# Designing a nanobody against a LytR/AlgR family regulator

The target, from a Eubacteriales transcriptional regulator of the LytR/AlgR family: MKLICREGDVNLTKDNFVYAESELHYVSIWVLENDALQKYSLRITLDGLEKQITVSDIWRIHKSFLVNATYVKAIRRYGVNLTTGNILSVSRAKYNAIQQKYTEYNRKICK

The starting nanobody: DVQLVESGGGLVQPGGSLRLSCAASESLSKYAMMAWYRQGPGEQRELVAVIRNGVPPNYADSVKGRFTISRDNAKNMVYLLMSNLRPEDTAVYYCNRYNGGPWGQGTQVTVSS

Here is the predicted structure of the unmutated complex.
């Protein structure tokens, strides 16, 4: 999936997309490149990005965050821990639903 | 694309153990999910185990409790420790990224009395 971003073009894959974060008029997409997260910025809403991304299991954990499920390490009340070390806010209203999604995701991996 | 070389297979008696190794040509840290697959005679390749960094691994029901997957990102290695082996574990074992390709040659595991 190719995106044209402020920093340049990026091809999103199921392996390199880590998370997206909404800002005032931009979305920042965090991509794993060479063992580090790289930021790519788009003039889009997070809702718009969520509808467009088809390359992986994408979870809306907060009004401000989309996360690739493959990078989720743990779901805790203070946030979603990523395998990259990041901790992203999870909405209180979404916490239980995201916990259930994570449990079902892990159950299905080897089925 | 990453090249993956499997090793450590062999002939083993039922109840025996083997440790398979997978050497990668590049850093594995960019691959969130690494996996072992196997293909028995005349069968389709099937997923055996999956590992993410810092997350408890997932296993197929047929191997749960007997196999252990691990990864060493510093050495670009993935391992599969197989215990209490059974004849039905006989297969060529492959490592890859989860839902990835291309495939290496694999390593043969044969469990027979």
């Amino acid at each position: 999936m190719k995106l044209i971003c402020r920093e340049g073009d990026v091809n999103l894959t199921k392996d390199n997309f880590v998370y997206a974060e909404s800002e005032l008029h931009y979305v920042s997409i965090w991509v794993l490149e060479n063992d580090a997260l790289q930021k790519y910025s788009l003039r889009i809403t997070l809702d718009g990005l969520e509808k467009q991304i088809t390359v992986s299991d994408i979870w809306r954990i907060h009004k401000s965050f989309l996360v690739n499920a493959t990078y989720v390490k743990a779901i805790r009340r203070y946030g979603v821990n990523l395998t990259t070390g990041n901790i992203l806010s999870v909405s209180r209203a979404k916490y239980n639903a995201i916990q259930q999604k994570y449990t079902e995701y892990n159950r299905k991996i080897c089925k | 694309d990453v090249q993956l070389v499997e090793s450590g297979g062999g002939l083993v008696q039922p109840g025996g153990s083997l440790r398979l190794s997978c050497a990668a040509s590049e850093s594995l840290s960019k691959y969130a999910m690494m996996a072992w697959y196997r293909q028995g005679p005349g069968e389709q390749r099937e997923l055996v185990a999956v590992i993410r960094n810092g997350v408890p691994p997932n296993y197929a029901d047929s191997v749960k409790g007997r196999f252990t997957i691990s990864r060493d990102n510093a050495k670009n290695m993935v391992y599969l420790l197989m215990s209490n082996l059974r004849p039905e574990d006989t297969a060529v074992y492959y490592c890859n990224r989860y839902n990835g390709g291309p495939w290496g040659q694999g390593t043969q595991v044969t469990v027979s009395s």

The site spans the target's helical residues A69, T70, Y71, Y102, Y105, N106 and I109, strand residues L32 and K73, and loop residues K14, D15, D35, S56, V72, T83, T84, C110 and K111. Numbering is sequential along each chain, with no antibody scheme.

Every structure and binding outcome here is a prediction, with no experiment behind it. Each variant makes swaps in the reference, meaning the best nanobody so far, and is compared with it.

## 1. V55I and N58Q

In the binder's CDR2, V55 rests against target K73, while N58 hydrogen-bonds to the backbone of target N106 and lies against I109. Is this variant predicted to improve binding?

No, it is a regression, and the starting design remains the reference. Both longer side chains keep the same partners, so the contacts do not explain the decline.

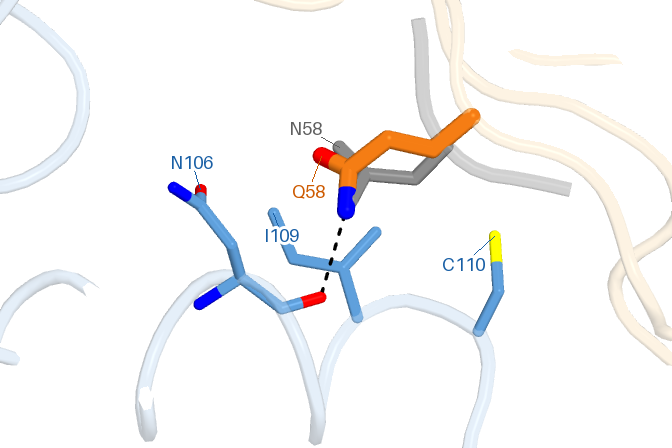
N58Q beside target N106, I109 and C110, with the old side chain gray, the new one orange and target residues blue. In every panel, a dashed line is a polar contact in that particular model; the discussion ignores those that don't recur across predictions.

## 2. V55I and Y98P

Binder V55 touches target K73. In CDR3, Y98 hydrogen-bonds through its backbone to target K14, and both packs against I109 and bonds to its backbone. What is the expected binding outcome?

Probably greatly diminished binding, with no reliable docking. V55I was compatible with docking in variant 1, so suspicion falls on proline, which removes the aromatic ring and the backbone NH.

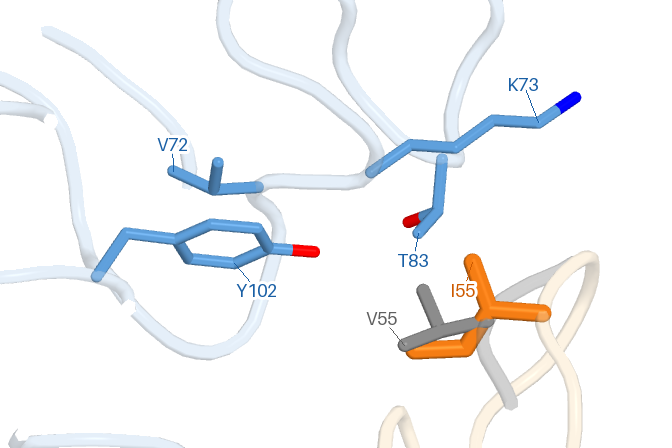
V55I near target V72, K73, T83 and Y102.

## 3. S29R and Y98E

S29 in the binder's CDR1 hydrogen-bonds to target D35, and Y98 links target K14 and I109. Do these swaps strengthen or weaken the modelled complex?

They weaken it severely, leaving its geometry uncertain. A charged glutamate is likely a poor partner for the hydrophobic I109, though the bulky arginine may also contribute.

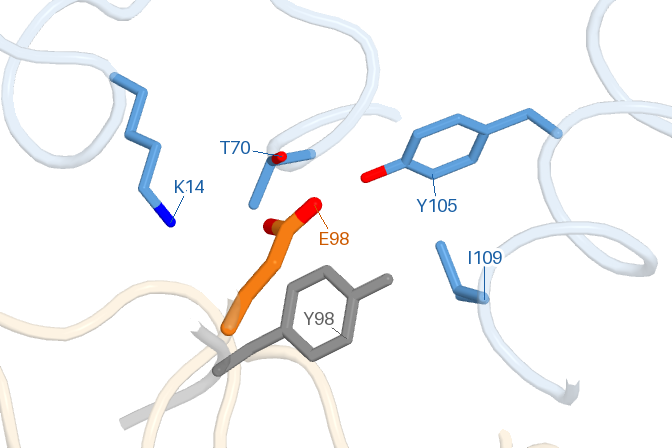
Y98E near target K14, Y105 and I109.

## 4. R52Q and N58K

Both CDR2 residues hydrogen-bond to target N106, and N58 also touches I109. How should this variant rank in predicted binding?

Far below the reference, with no dependable binding mode. Changing both partners of N106 at once may undo an anchor on that helix.

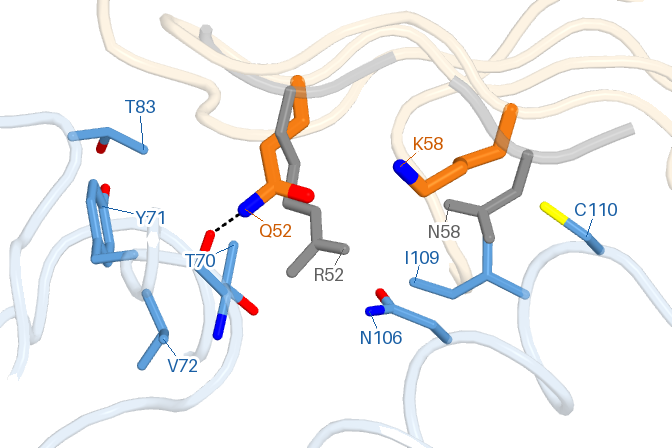
R52Q and N58K near target T70, N106, I109 and C110.

## 5. R52Y and Y98N

Binder R52 bonds to target N106, while Y98 engages K14 and I109. Would this variant be expected to bind more weakly or more strongly?

Much more weakly, most likely, and its placement is unresolved. Tyrosine lacks arginine's flexible reach, and asparagine offers I109 little nonpolar surface. Either could be responsible.

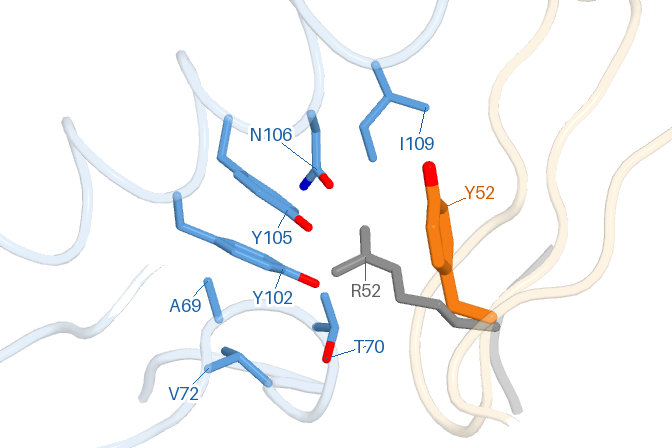
R52Y laid onto the reference pose, near target T70, Y102 and N106.

## 6. K30E and Y59W

K30 in CDR1 only grazes target D15, L32, D35 and Y71, and Y59 in CDR2 brushes C110. Does the variant improve predicted binding?

No, it is a large regression, without a convincing complex. Such light contacts explain little, but the charge reversal may bring repulsion from the two target aspartates.

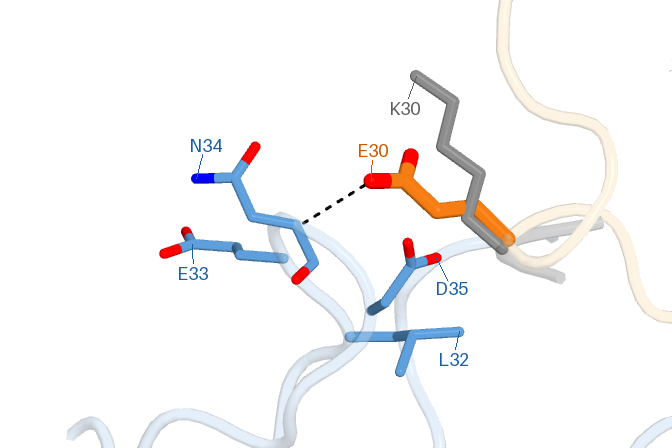
K30E near target L32, E33, N34 and D35.

## 7. R52G, Y59G and N99D

Binder R52 bonds to target N106, Y59 skims C110, and N99 in CDR3 skims K14. What binding outcome is expected?

Probably much poorer binding, with no settled orientation. The glycines remove two large side chains, including a partner of N106, and may loosen CDR2. The aspartate's share is unknown.

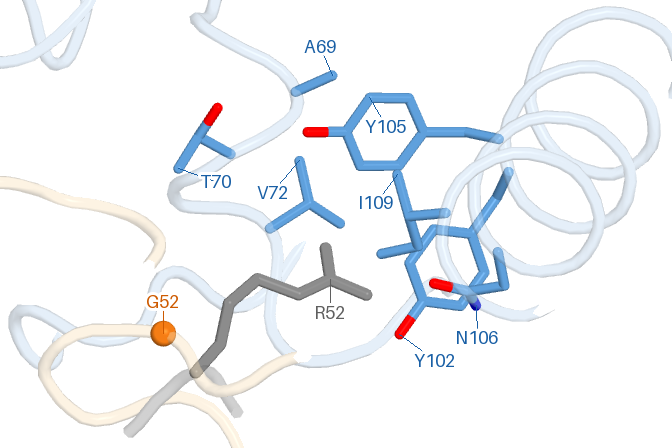
R52G near target T70, Y102 and N106.

## 8. S29G, A32V and N99Q

Binder S29 bonds to target D35, A32 sits against T70 and Y71, and N99 lightly touches K14. Do the swaps strengthen or weaken the predicted complex?

They strengthen it, and this variant becomes the reference. Binder G29 hardly meets D35, and Q99 remains peripheral. V32 now packs against target D15, which binder Y31 leaves for a patch formed by target L32, D35, Y71, T83 and T84. The backbone of binder K30 bonds to D35.

A flexible glycine and a larger valine may let CDR1 settle more snugly, although no swap can be credited alone.

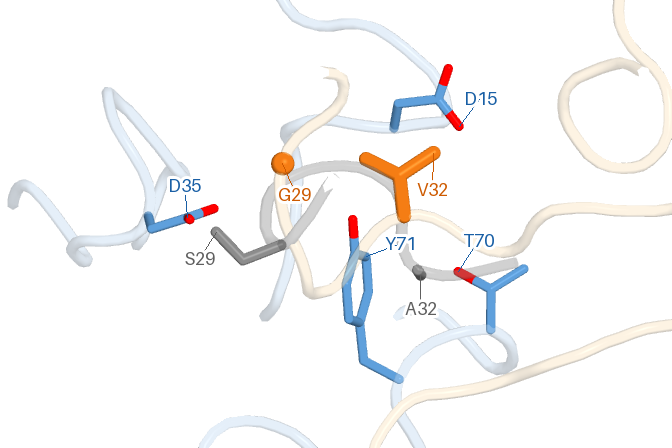
A32V and S29G near target D15, D35, T70 and Y71.

## 9. K30R and Y31F

Binder K30 makes that backbone bond to target D35, and Y31 occupies the patch around target Y71. Where does this variant rank in predicted binding?

Below the reference, which stays. R30 and F31 lose those contacts and merely brush target D15. Tyrosine's hydroxyl may help seat the ring on this partly polar patch, but the arginine could also disturb the loop.

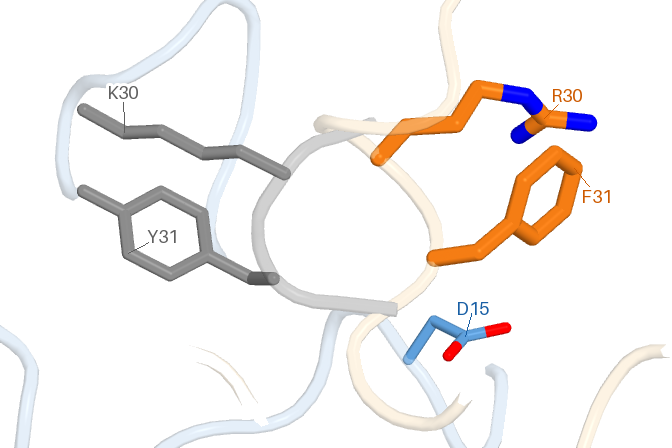
Y31F and K30R near target D15, with the old binder laid onto the new pose.

## 10. N53H and N58Q

In CDR2, N53 bonds to the backbone of target T83, and N58 now only packs against I109. Is weaker or stronger binding expected?

Stronger, most likely, and both swaps join the reference. H53 keeps just a faint touch on T83, while Q58 bonds to the backbone of target N106 and contacts C110. Glutamine's extra length may restore a bond that asparagine had lost. N58Q also appeared in the weaker variant 1, so its value may depend on the surrounding sequence.

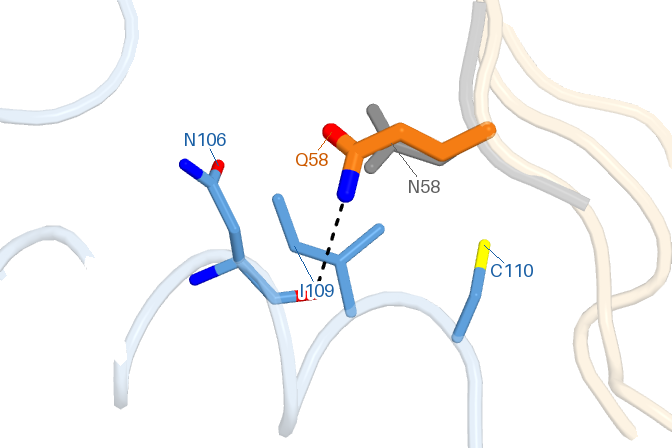
N58Q beside target N106, I109 and C110.

## 11. G54E and V55E

In CDR2, G54 lies at the edge of target K73 and V55 presses against it. Is this variant a predicted improvement?

No, it is a steep regression, with no trustworthy docking. A nearby lysine does not guarantee a salt bridge. Position 55 may need nonpolar contact with the lysine's carbon chain, or the loop may need glycine at 54.

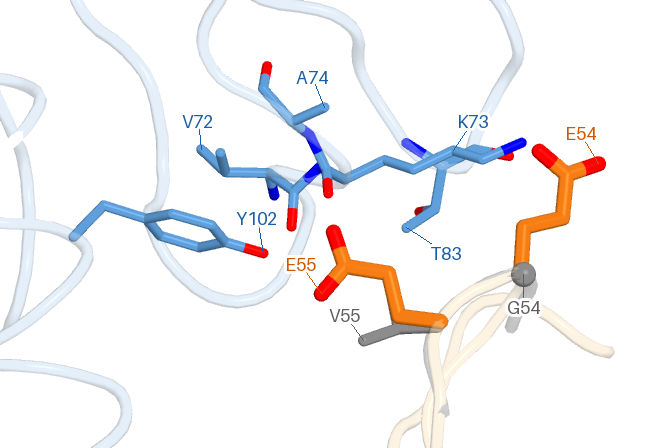
V55E and G54E laid onto the reference pose, near target K73 and T83.

## 12. Y31T, G54M and R97G

Binder Y31 fills the patch around target Y71, G54 borders K73, and R97 in CDR3 forms a salt bridge with D15. What is the expected effect on binding?

Probably a sharp drop, and no clear complex emerges. Losing aromatic packing and a charge pair together could account for it, leaving methionine's effect unknown.

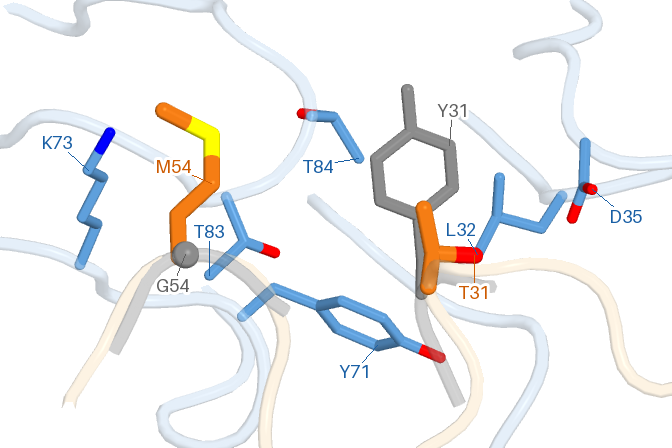
Y31T and G54M laid onto the reference pose, near target L32, Y71, K73 and T83.

## 13. G29D, R52K and Y98R

Binder G29 grazes target D35, R52 bonds to N106, and Y98 engages K14 and I109. Is the modelled complex strengthened or weakened?

Greatly weakened, with its arrangement in doubt. Aspartate may repel D35, lysine lacks arginine's broad hydrogen-bonding head, and the new arginine brings charge toward I109. These possibilities cannot be separated.

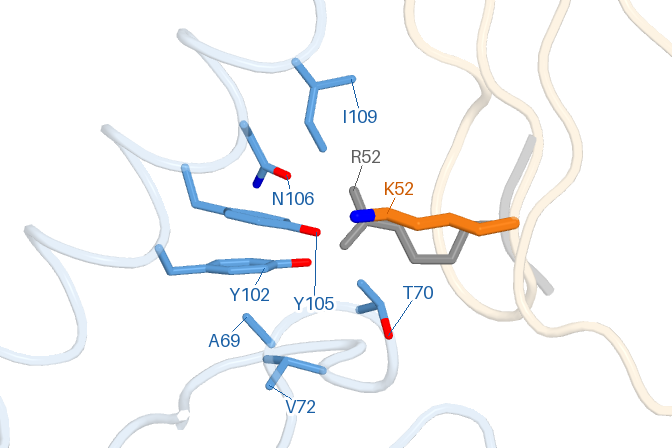
R52K laid onto the reference pose, near target T70, Y102 and N106.

## 14. V55I and Y59H

Binder V55 packs against target K73, and Y59 just reaches C110. How does this variant rank in predicted binding?

Above the reference, which it replaces. I55 now spans target K73 and T83, while H59 stays marginal. The extra carbon plausibly improves packing, though histidine may contribute. In variant 1, isoleucine packed only against K73, so the intervening swaps may have brought T83 within reach.

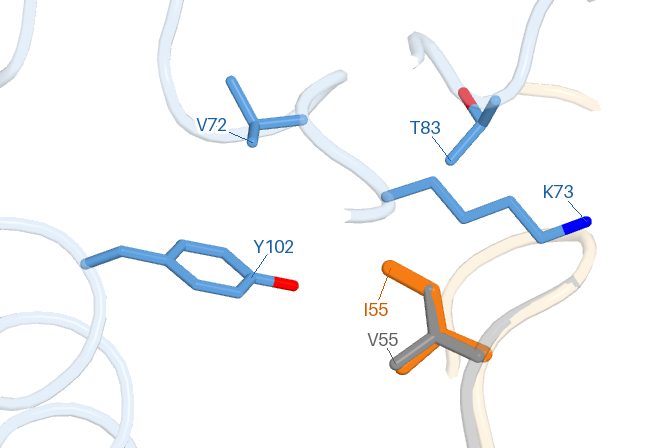
V55I near target V72, K73, T83 and Y102.

## 15. G29P, Q58L and R97K

Binder G29 skims target D35, Q58 bonds to the N106 backbone and touches C110, and R97 pairs with D15. Would predicted binding be weaker or stronger?

Weaker, most likely, so the reference stands. K97 keeps the salt bridge, and L58 packs against target N106, I109 and C110 but gives up the hydrogen bond. P29 still skims D35, while binder K30 stops packing against it. The lost bond or a stiffer CDR1 may outweigh leucine's packing.

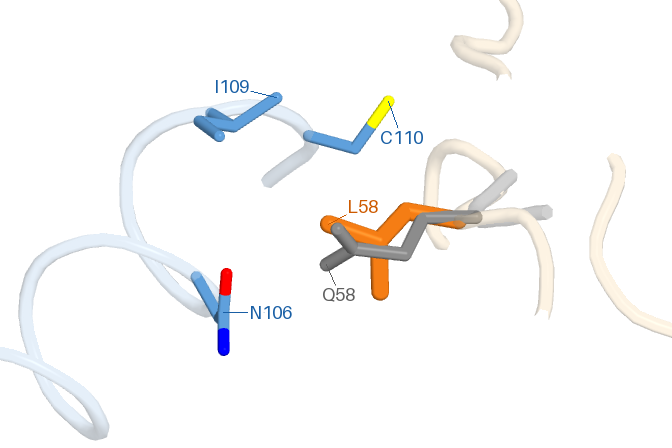
Q58L beside target N106, I109 and C110.

## 16. I55N and Y98F

Binder I55 lies across target K73 and T83, while Y98 bonds through its backbone to K14 and packs against I109. Does the variant improve modelled binding?

No, it is a major regression, and the nanobody shifts. N55 retains only K73, and F98 moves to target N106. Binder Y31 gains a backbone hydrogen bond with target T83, but binder V32 leaves D15, and M33 and L47 leave I109. The tyrosine hydroxyl, isoleucine's nonpolar bulk, or both may help hold the original orientation.

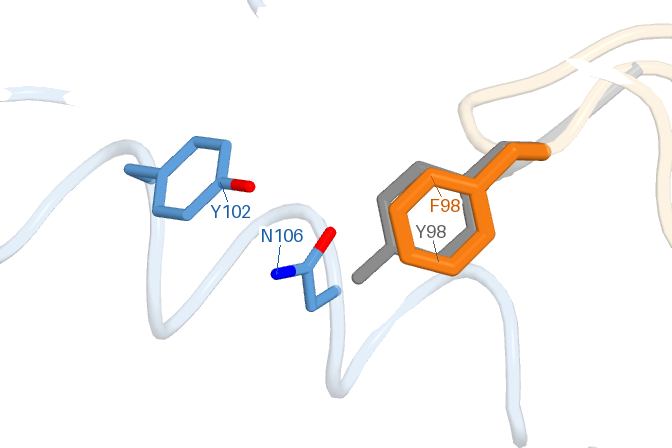
Y98F near target Y102 and N106, with the old binder laid onto the new pose.

## 17. Y31F and G100A

Binder Y31 sits in the patch around target Y71, and G100 in CDR3 brushes K14. What binding outcome is expected?

Probably much reduced binding. F31 again leaves the patch and only grazes target D15, while A100 makes no lasting contact. Binder V32 moves against target T70 and Y71, and K30 loses its hold on D35. The ring's displacement in both variants carrying Y31F suggests that the hydroxyl matters.

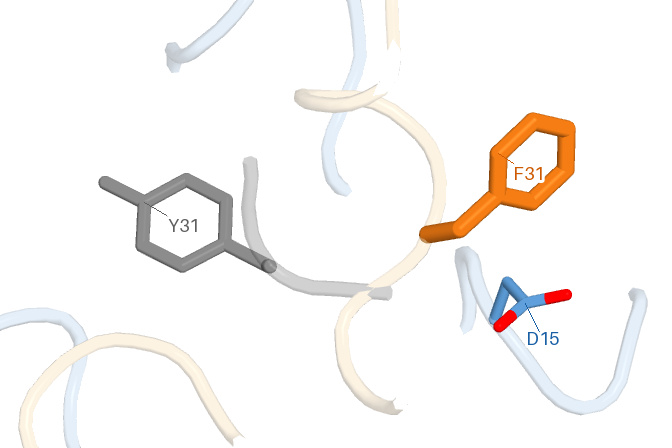
Y31F near target D15, with the old binder laid onto the new pose.

## 18. G54H, R97Y and G100N

Binder G54 and G100 lightly touch target K73 and K14, respectively, and R97 pairs with D15. Do these swaps strengthen or weaken the computed complex?

They weaken it heavily, leaving no credible docking. Tyrosine cannot replace the salt bridge, and replacing two glycines may strain the loops.

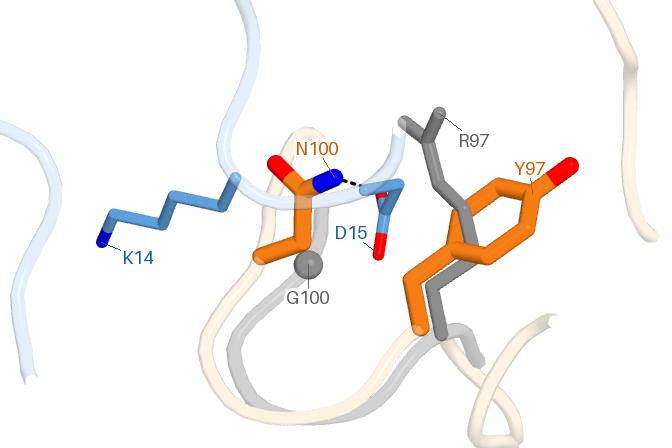
R97Y and G100N near target K14 and D15.

## 19. R52G, G54S and Y98A

Binder R52 bonds to target N106, G54 borders K73, and Y98 engages K14 and I109. Where does predicted binding place this variant?

Far below the reference, with no well-defined complex. Trimming away the arginine and tyrosine probably removes support from the helix carrying N106 and I109.

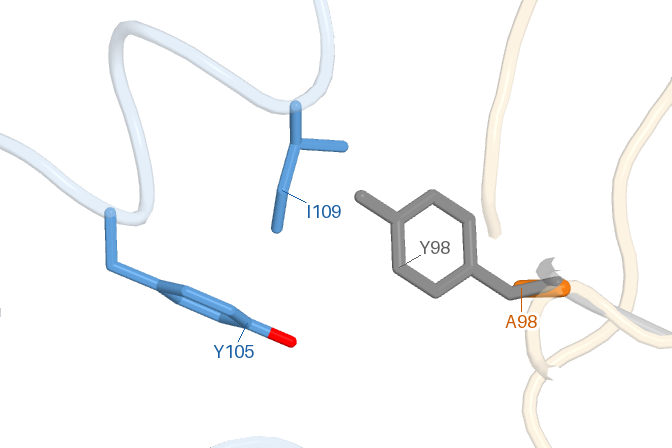
Y98A laid onto the reference pose, near target Y105 and I109.

## The best design

Variant 14 is the best overall, carrying S29G, A32V, N53H, V55I, N58Q, Y59H and N99Q. Its interface is modelled with confidence, and its predicted binding is far better than the starting nanobody's.

Its sequence: DVQLVESGGGLVQPGGSLRLSCAASESLGKYVMMAWYRQGPGEQRELVAVIRHGIPPQHADSVKGRFTISRDNAKNMVYLLMSNLRPEDTAVYYCNRYQGGPWGQGTQVTVSS

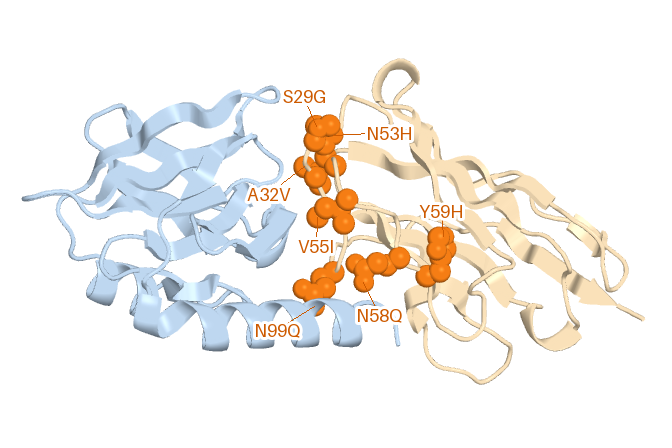
The final complex, with the target pale blue, the binder pale orange and side chains that differ from the start as orange spheres.

## What this target wants from a binder

The predictions favor nonpolar cover for target I109 and C110, supplied by binder M33, V50, Y98 and framework L47. Beside it, target N106 takes hydrogen bonds from the long polar side chains of binder R52 and Q58.

In CDR1, they favor tyrosine at 31 for the patch of target L32, D35, Y71, T83 and T84, with flexible G29, the K30 backbone bonded to D35, and V32 against D15. Elsewhere, they favor isoleucine at binder 55 across target K73 and T83, and a positive side chain at 97 facing D15.

The predictions argue against replacing binder R52, G54 or Y98, and against acidic residues near target D35. Even phenylalanine appears a poor substitute for tyrosine at binder 31 or 98. Because every variant combines swaps, each single-position preference remains an inference.